The nanobody covered a mostly helical patch on a glutathione transferase from Asteraceae. One stretch of this surface mixes charged side chains with a phenylalanine, and another, near the C-terminus, is rich in aromatic rings. Every structure here, and every gain, loss or tie in binding, was a computational estimate rather than a measurement.

Target sequence: MPNDAYEKAQARFWVKFIAEKCHRAIFKVISSHGEEQAVAEAHEQLQFLENELNVRGNKFFGGDNIGLVDICAGYTVFWAGAAEEAIGTEVVVTKDKFPKIREWCDNCINCQVVKDGLPPRESLVAYYKGWFGKP

Starting nanobody: QVQLVESGGGLVQAGDSLRLSCAASGRLDSDLYLGWFRQAPGKERERVASILWSGPSTDYADSVKGRFTISRDNAKRTLYLQMNTLKPEDTAVYYCAANLWYIGSYWGQGTQVTVSS

Predicted complex (target, then binder):
């Protein structure tokens, strides 16, 4: 089906973009304790995702049903929030900056297939505190 | 999958030096952190030192600053911990670890370091 091939290619592109650009940039913020240049880079990469979610206007990335991008990347805000709590920052993903990403991630983590892959939030906080926290 | 193997532990006297090695096999992403953790009997595991696999970023626990040095050789896929001026309180099992950016770590089996007075 022609539309399925196009949408599969788009899904593969965005999974890769989110992992390699968005998540890696957020990780640099976490590991640098919110260094200004790392924050600016993360905001720049997240803005591309925010714009795409705005253009699509769907509950999930590809429409009304959960799909590959949602499963692979819909945990972004849950993960970044826990990691930032661990290091004492709140600069990367907030309601005020990326409302579409936040709404999208909220939709995703309320699905069982995504929930099943999530650790307890306090475990994630403890993990990032162990690696990057200050005593 | 990544496997980590520590070596270089042993029994030494206070004031001595010891160098730990950690050989990594498998795929390591350049953005990962590797580190040394230790656990003394009856205590929780603690971070000793960490290093960015592809860059100069390092961090040390306050208790080892100035005495321990973490380093890496990317070509040999090996992580090192140079431990100078060892003290009895450094006695622990030392673990090599690699973080998974999401959650979890690959861990080695550990190497015992015992520092006698």
């Amino acid at each position: 089906m022609p539309n399925d091939a196009y949408e599969k290619a788009q899904a593969r592109f965005w999974v890769k973009f989110i992992a390699e650009k968005c998540h890696r940039a957020i990780f640099k913020v976490i590991s640098s304790h919110g260094e200004e240049q790392a924050v600016a880079e993360a905001h720049e990469q997240l803005q591309f995702l925010e714009n795409e979610l705005n253009v699509r206007g769907n509950k999930f990335f590809g429409g009304d049903n959960i799909g590959l991008v949602d499963i692979c990347a819909g945990y972004t805000v849950f993960w970044a929030g826990a990691a930032e709590e661990a290091i004492g920052t709140e600069v990367v993903v907030t309601k005020d900056k990326f409302p579409k990403i936040r709404e999208w991630c909220d939709n995703c983590i309320n699905c069982q297939v995504v929930k099943d892959g999530l650790p307890p939030r306090e475990s994630l906080v403890a993990y990032y505190k162990g690696w990057f926290g200050k005593p | 999958q990544v496997q980590l193997v520590e070596s270089g532990g042993g029994l030494v006297q206070a004031g001595d030096s010891l160098r730990l090695s950690c050989a990594a096999s498998g795929r390591l992403d350049s953005d990962l952190y590797l580190g040394w953790f230790r656990q003394a009997p009856g205590k929780e595991r603690e971070r000793v030192a960490s290093i960015l696999w592809s860059g100069p970023s390092t961090d040390y626990a306050d208790s080892v600053k100035g005495r321990f040095t973490i380093s890496r050789d990317n070509a040999k896929r090996t992580l090192y911990l140079q431990m100078n001026t060892l003290k009895p309180e450094d006695t622990a099992v030392y673990y090599c670890a690699a973080n998974l950016w999401y959650i979890g770590s690959y861990w080695g089996q550990g190497t015992q370091v015992t520092v006698s007075s």

Numbering runs sequentially along each chain, not by an antibody scheme. All mutations were in the binder, and each step was compared with the parent sequence, meaning the best design up to that point.

At the start, the binder's Asp31 in CDR1 formed a salt bridge with the target's Arg24. Its Tyr33, Phe37, Ala97 and Asn99 gathered around the target's Trp131, while its Arg47 hydrogen-bonded to the backbone there.

## Step 1: S57K and L100F

Introducing S57K and L100F raised the predicted affinity. In CDR2, Ser57 had made no steady contact, whereas the longer lysine reached the backbone of the target's Ser31 with a hydrogen bond. In CDR3, Phe100 kept leucine's backbone hydrogen bond to the target's Tyr127. The lysine's reach may have helped, though neither mutation was tested alone. Both were carried forward.

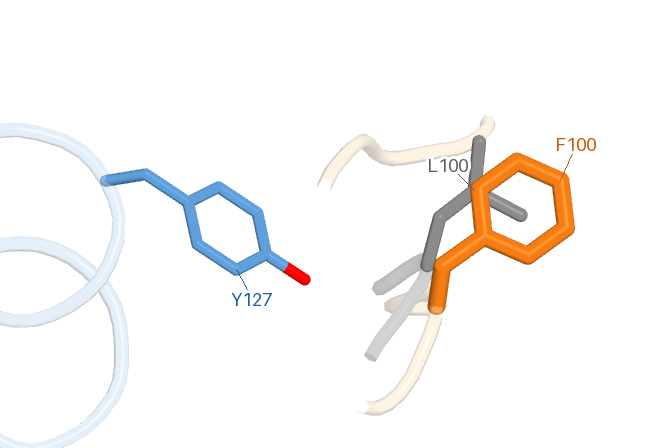
L100F beside the target's Tyr127, with the old side chain gray, the new one orange and target residues blue. Only one of the repeated predictions is pictured each time, with dashes for its possible hydrogen bonds; the discussion ignores those that don't recur across predictions.

## Step 2: F100D, I103S and G104N

As a result of F100D, I103S and G104N, all in CDR3, computed affinity increased. Positions 100 and 104 still bonded to the target's Tyr127 through their backbones, which many side chains could allow. Ile103 had rested against the target's Pro119 and Leu124, while the smaller serine lay against Tyr127. Perhaps the loop settled more easily with less bulk. All three joined the parent sequence.

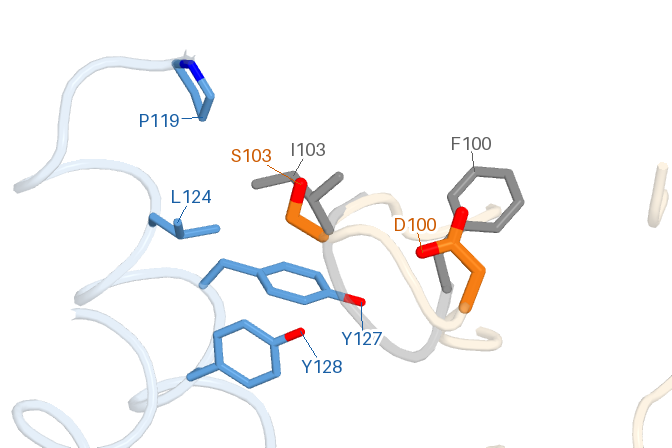
I103S and F100D with the target's Pro119, Leu124, Tyr127 and Tyr128.

## Step 3: K57Y and S103T

K57Y with S103T appeared to impair modelled binding severely. Lys57 had by now only grazed the target, whereas tyrosine packed against the target's Ser32 and Glu35 and hydrogen-bonded to the latter. Thr103 added contact with the target's Trp79. However, the binder's Asp100 and Asn104 lost their bonds to Tyr127, and its Ser105 lost one to Trp131. The new contacts may have come at the cost of shifting CDR3. The parent stayed.

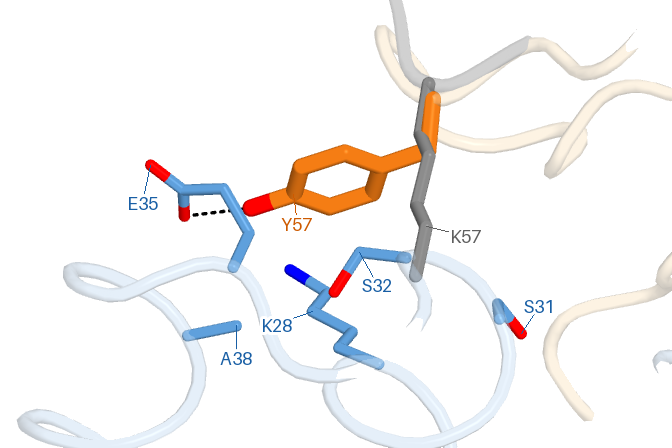
K57Y near the target's Ser31, Ser32 and Glu35, with the old binder laid onto the new pose.

## Step 4: D29G, D31F and S103L

Here D29G, D31F and S103L lowered predicted binding sharply, and the variant was dropped. It could not be placed on the target with confidence, so only the old contacts offered clues. Asp29 had had no steady partner, but Asp31 had paired with the target's Arg24 and Lys28, salt bridges that phenylalanine cannot make. Leucine also restored bulk at 103, beside the target's Tyr127.

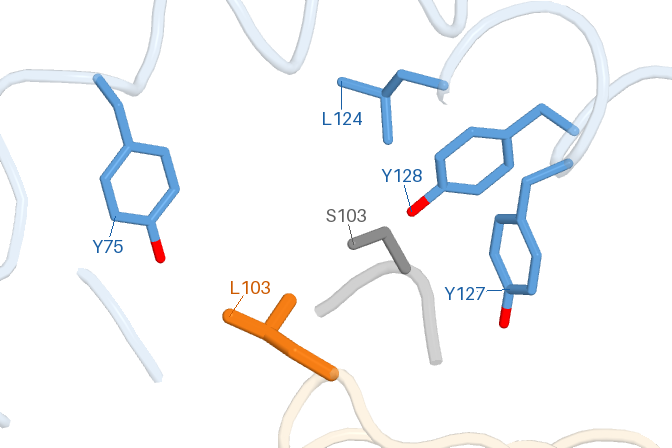
S103L near the target's Leu124, Tyr127 and Tyr128, with the variant laid onto the parent's pose.

## Step 5: D31H and S105I

The D31H, S105I variant showed a large loss in computed affinity and was also set aside. Again no reliable pose emerged. Histidine removed the negative charge facing the target's Arg24 and Lys28, and isoleucine lacked the hydroxyl with which Ser105, in CDR3, could bond to the target's Trp131. Either might have been responsible.

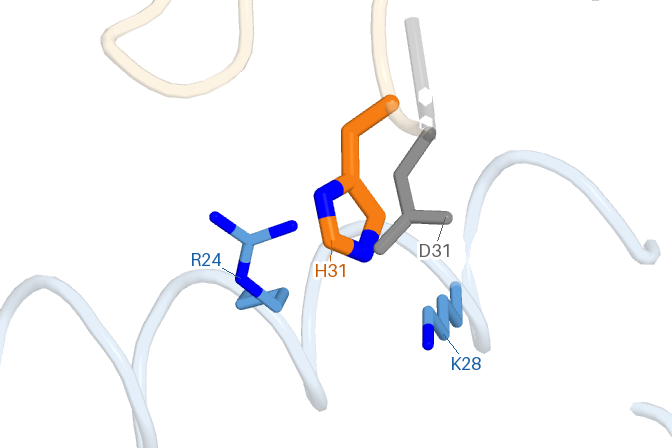
D31H beside the target's Arg24 and Lys28, with the variant laid onto the parent's pose.

## Step 6: D29S and S103T

Relative to the parent sequence, D29S with S103T was predicted to be strongly detrimental. Position 29 made no steady contact either way. Thr103 lay against the target's Leu124 instead of Tyr127, and the binder's Trp101 moved from Arg24 toward His23 and Trp79. Both variants carrying Thr103 had now fared badly, suggesting that its branched side chain disturbed the loop, although it was never isolated. Neither mutation was kept.

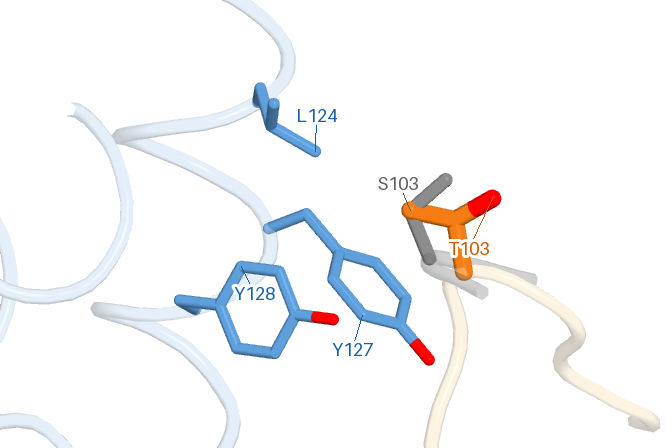
S103T with the target's Leu124, Tyr127 and Tyr128.

## Step 7: S30D and N99I

Introducing S30D and N99I raised the expected affinity. Position 30, in CDR1, remained without a steady partner. Asn99, in CDR3, had touched only the target's Trp131, but isoleucine packed among Phe27, Tyr127, Trp131 and Phe132. A hydrocarbon side chain suits such an aromatic hollow better than an amide, which plausibly outweighed the loss of the backbone bonds from the binder's Asp100 and Asn104. Both mutations were carried forward.

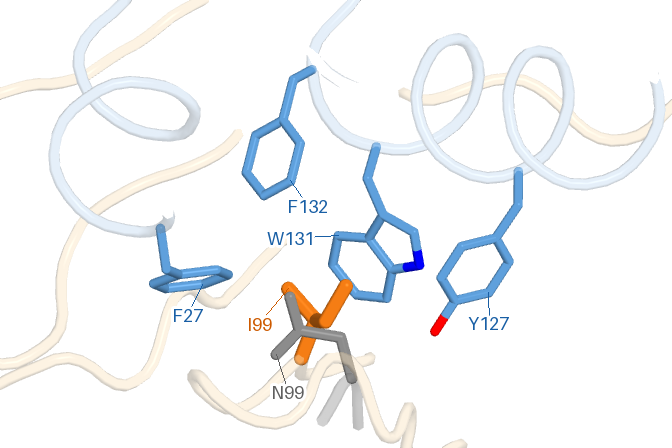
N99I among the target's Phe27, Tyr127, Trp131 and Phe132.

## Step 8: Y33V

With Y33V alone, predicted affinity increased. Tyr33, in CDR1, had contacted the target's Ser31, Trp131 and Phe132. Valine kept both rings and exchanged Ser31 for Phe27, while the binder's Ser105 regained a hydrogen bond to Trp131. A compact hydrophobic residue probably fitted better next to Ile99, which used the same rings. This became the parent sequence.

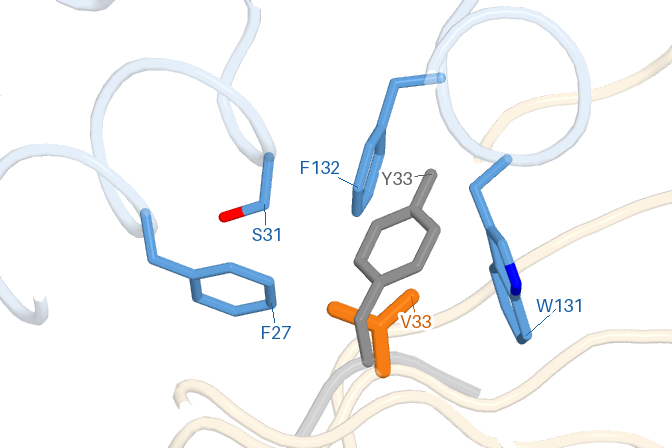
Y33V with the target's Phe27, Ser31, Trp131 and Phe132.

## Step 9: D31Y, L34Y and S105G

D31Y, L34Y and S105G together appeared to impair computed binding greatly. Tyr31 gave up the salt bridge to the target's Arg24 and found no steady replacement. Leu34, in CDR1, had only brushed the target's Trp131, and tyrosine lost even that. Gly105 retained the backbone bond to the target's Tyr127 but none of serine's side-chain bonds to Tyr127 and Trp131. The variant was discarded.

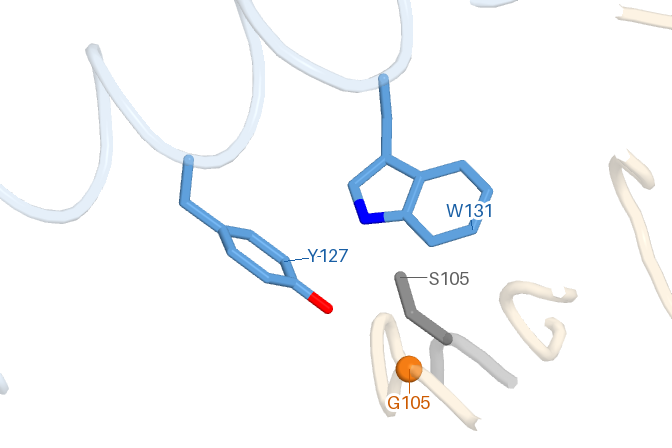
S105G beside the target's Tyr127 and Trp131.

## Step 10: D31Q and S105V

Here D31Q and S105V lowered modelled binding by a wide margin. Gln31 hydrogen-bonded to the target's Arg24, and the binder's Asp29 and Asp30 took over the salt bridging, evidently without rescuing the variant. Val105 packed against the target's Tyr127 and Trp131 but lost serine's hydrogen bonds. Since positions 31 and 105 changed together, their costs could not be separated. The parent was retained.

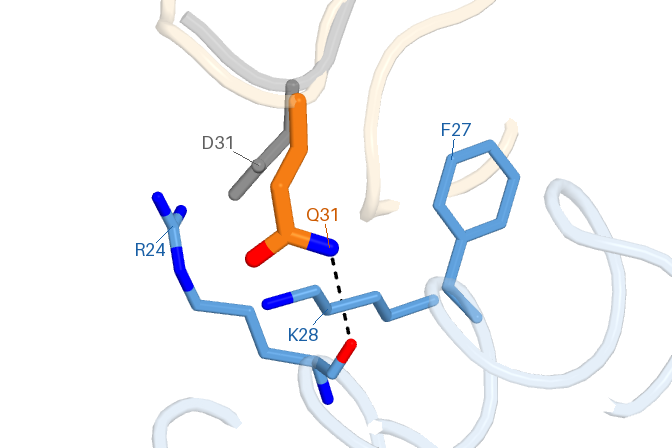
D31Q with the target's Arg24, Phe27 and Lys28.

## Step 11: W101Y and S103Y

The W101Y, S103Y variant showed a loss in predicted affinity and was not kept. Trp101, in CDR3, had spanned the target's Ala19, Glu20, Arg24 and Phe27. Tyrosine covered only the last two, adding a hydrogen bond to Arg24. Tyr103 reached the target's Phe27, Trp79 and Ala83 but gave up serine's hydrogen bond to Tyr128. A ring at 103 may have crowded the loop despite touching more surface.

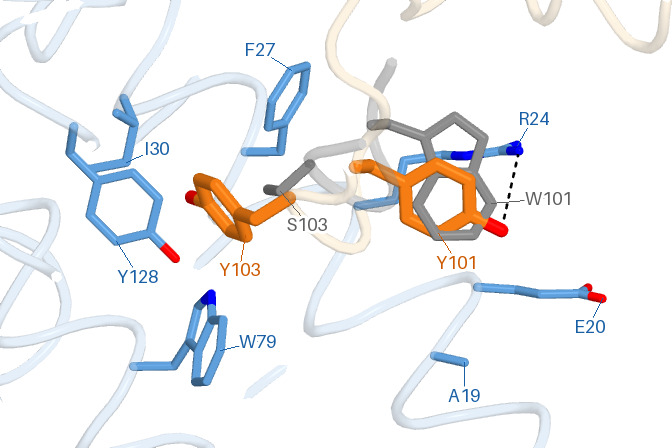
S103Y and W101Y with target residues including Arg24, Phe27, Trp79 and Tyr128.

## Step 12: I99L and S103G

Against the parent sequence, I99L with S103G was predicted to be neutral. Leucine touched the same target rings as isoleucine. Gly103 kept the backbone bond to the target's Tyr127 while losing the contacts with Tyr128, so smallness may have mattered more there than serine's hydroxyl. The parent stayed.

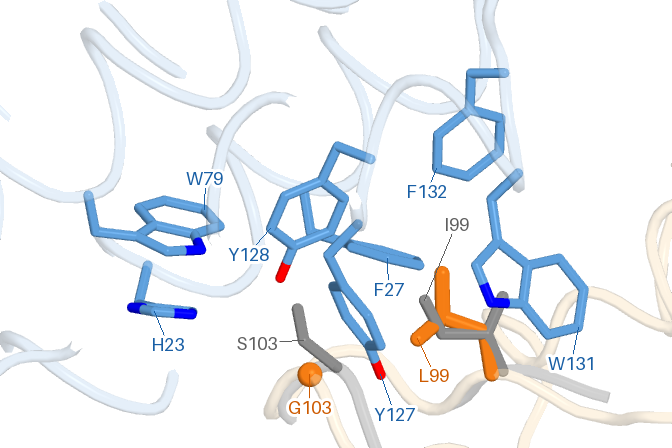
I99L and S103G with target residues including Phe27, Tyr127, Tyr128, Trp131 and Phe132.

## Step 13: D31E, Y102F and S105T

Introducing D31E, Y102F and S105T left the expected affinity about the same. Glu31 preserved the salt bridge to the target's Arg24, and Thr105 preserved the hydrogen bonds to Tyr127 and Trp131. Position 102, in CDR3, only skimmed the target's His23 with either ring. Threonine resembles valine in shape, so the contrast with step 10 suggested that the hydroxyl at 105, the charge at 31, or both mattered. Nothing was carried forward.

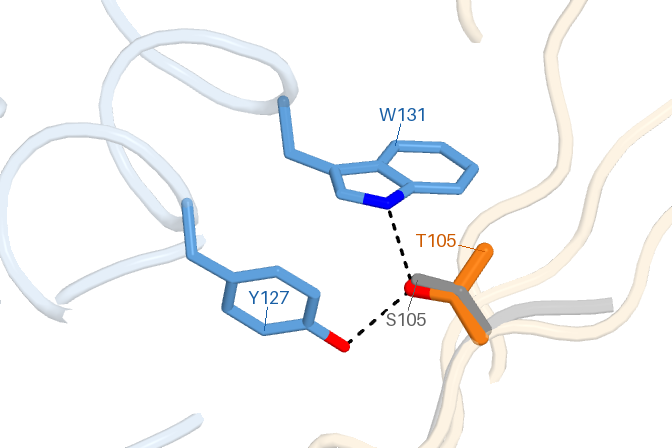
S105T beside the target's Tyr127 and Trp131.

## Step 14: S54G and W101Y

With S54G and W101Y, computed affinity held. Position 54, in CDR2, had no steady contact before or after. Tyr101 gave up the target's Ala19 and Glu20 but still covered Arg24 and Phe27, and the binder's Ser103 gained a hydrogen bond to Trp79. This tolerance made S103Y the likelier cause of the loss in step 11. The parent was unchanged.

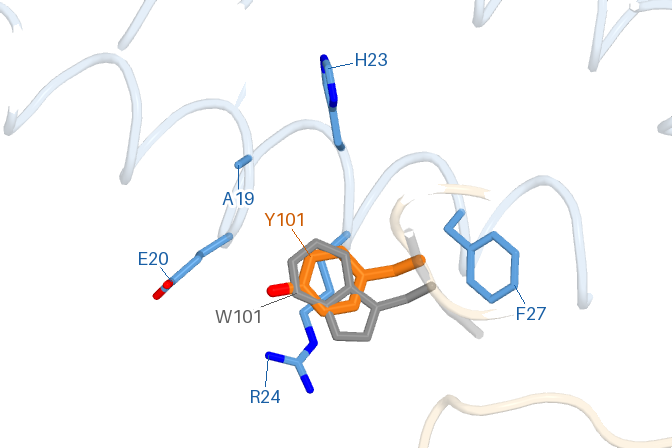
W101Y with the target's Ala19, Glu20, His23, Arg24 and Phe27.

## Step 15: I99A

I99A on its own appeared to impair predicted binding severely and was dropped. Alanine reached only the target's Trp131, leaving Phe27, Tyr127 and Phe132 behind. The binder's Ser105 also lost its packing and backbone bond with Tyr127. A methyl group was probably too small to fill the hollow and steady the neighbouring loop.

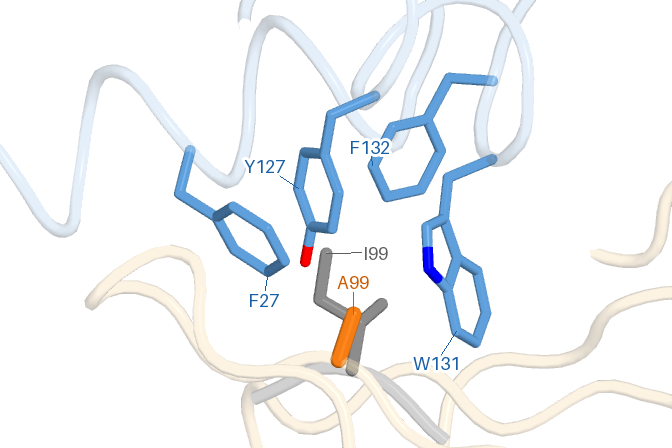
I99A among the target's Phe27, Tyr127, Trp131 and Phe132.

## Step 16: D31S, I99V and S103Y

Here D31S, I99V and S103Y lowered modelled binding steeply. Ser31 touched the target's Phe27 but left the salt bridging with Arg24 to the binder's Asp29 and Asp30. Val99 fell short of the target's Tyr127, and Tyr103 again traded its hydrogen bond with Tyr128 for wider aromatic packing. All three could have contributed, and none was kept.

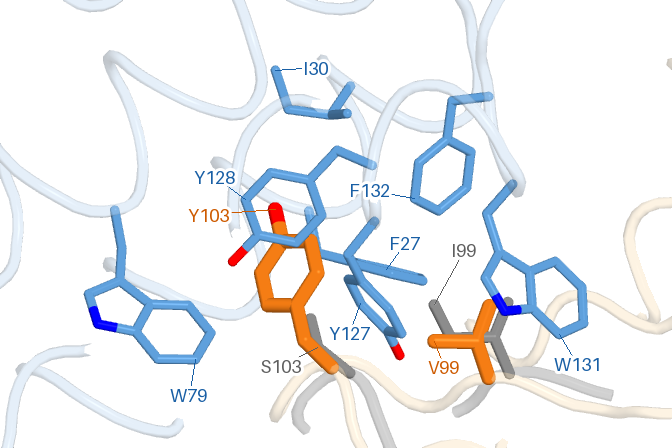
S103Y and I99V with target residues including Phe27, Trp79, Tyr127, Tyr128 and Trp131.

## What this target wanted

The best design came from step 8 and differed from the start by S30D, Y33V, S57K, N99I, L100D, I103S and G104N. It was predicted to bind far better, with a confidently modelled interface.

Final nanobody: QVQLVESGGGLVQAGDSLRLSCAASGRLDDDLVLGWFRQAPGKERERVASILWSGPKTDYADSVKGRFTISRDNAKRTLYLQMNTLKPEDTAVYYCAAIDWYSNSYWGQGTQVTVSS

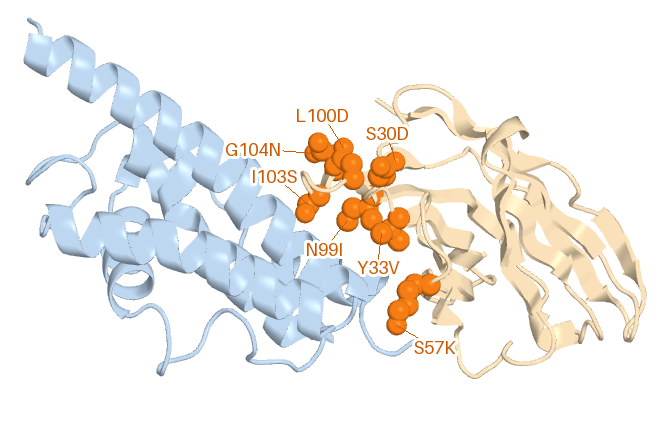
The final complex, with the target pale blue, the binder pale orange and side chains differing from the start as orange spheres.

The predictions favored aliphatic packing against the target's Phe27, Tyr127, Trp131 and Phe132, with isoleucine or leucine at binder position 99 and valine over tyrosine at 33. They also favored an acid at 31 facing the target's Arg24, serine or threonine at 105 bonding to Tyr127 and Trp131, and serine or glycine at 103, though these preferences came from combined mutations. Either tryptophan or tyrosine served at 101, over the target's Arg24 and Phe27. The binder's Phe37, Arg47 and Ala97 supported the contact with Trp131 but were never varied.

The clearest thing to avoid was shrinking position 99 to alanine. Variants also did worse in the predictions whenever they lost the charge at 31, lost the hydroxyl at 105, or replaced Ser103 with something larger, even when they gained contacts in return.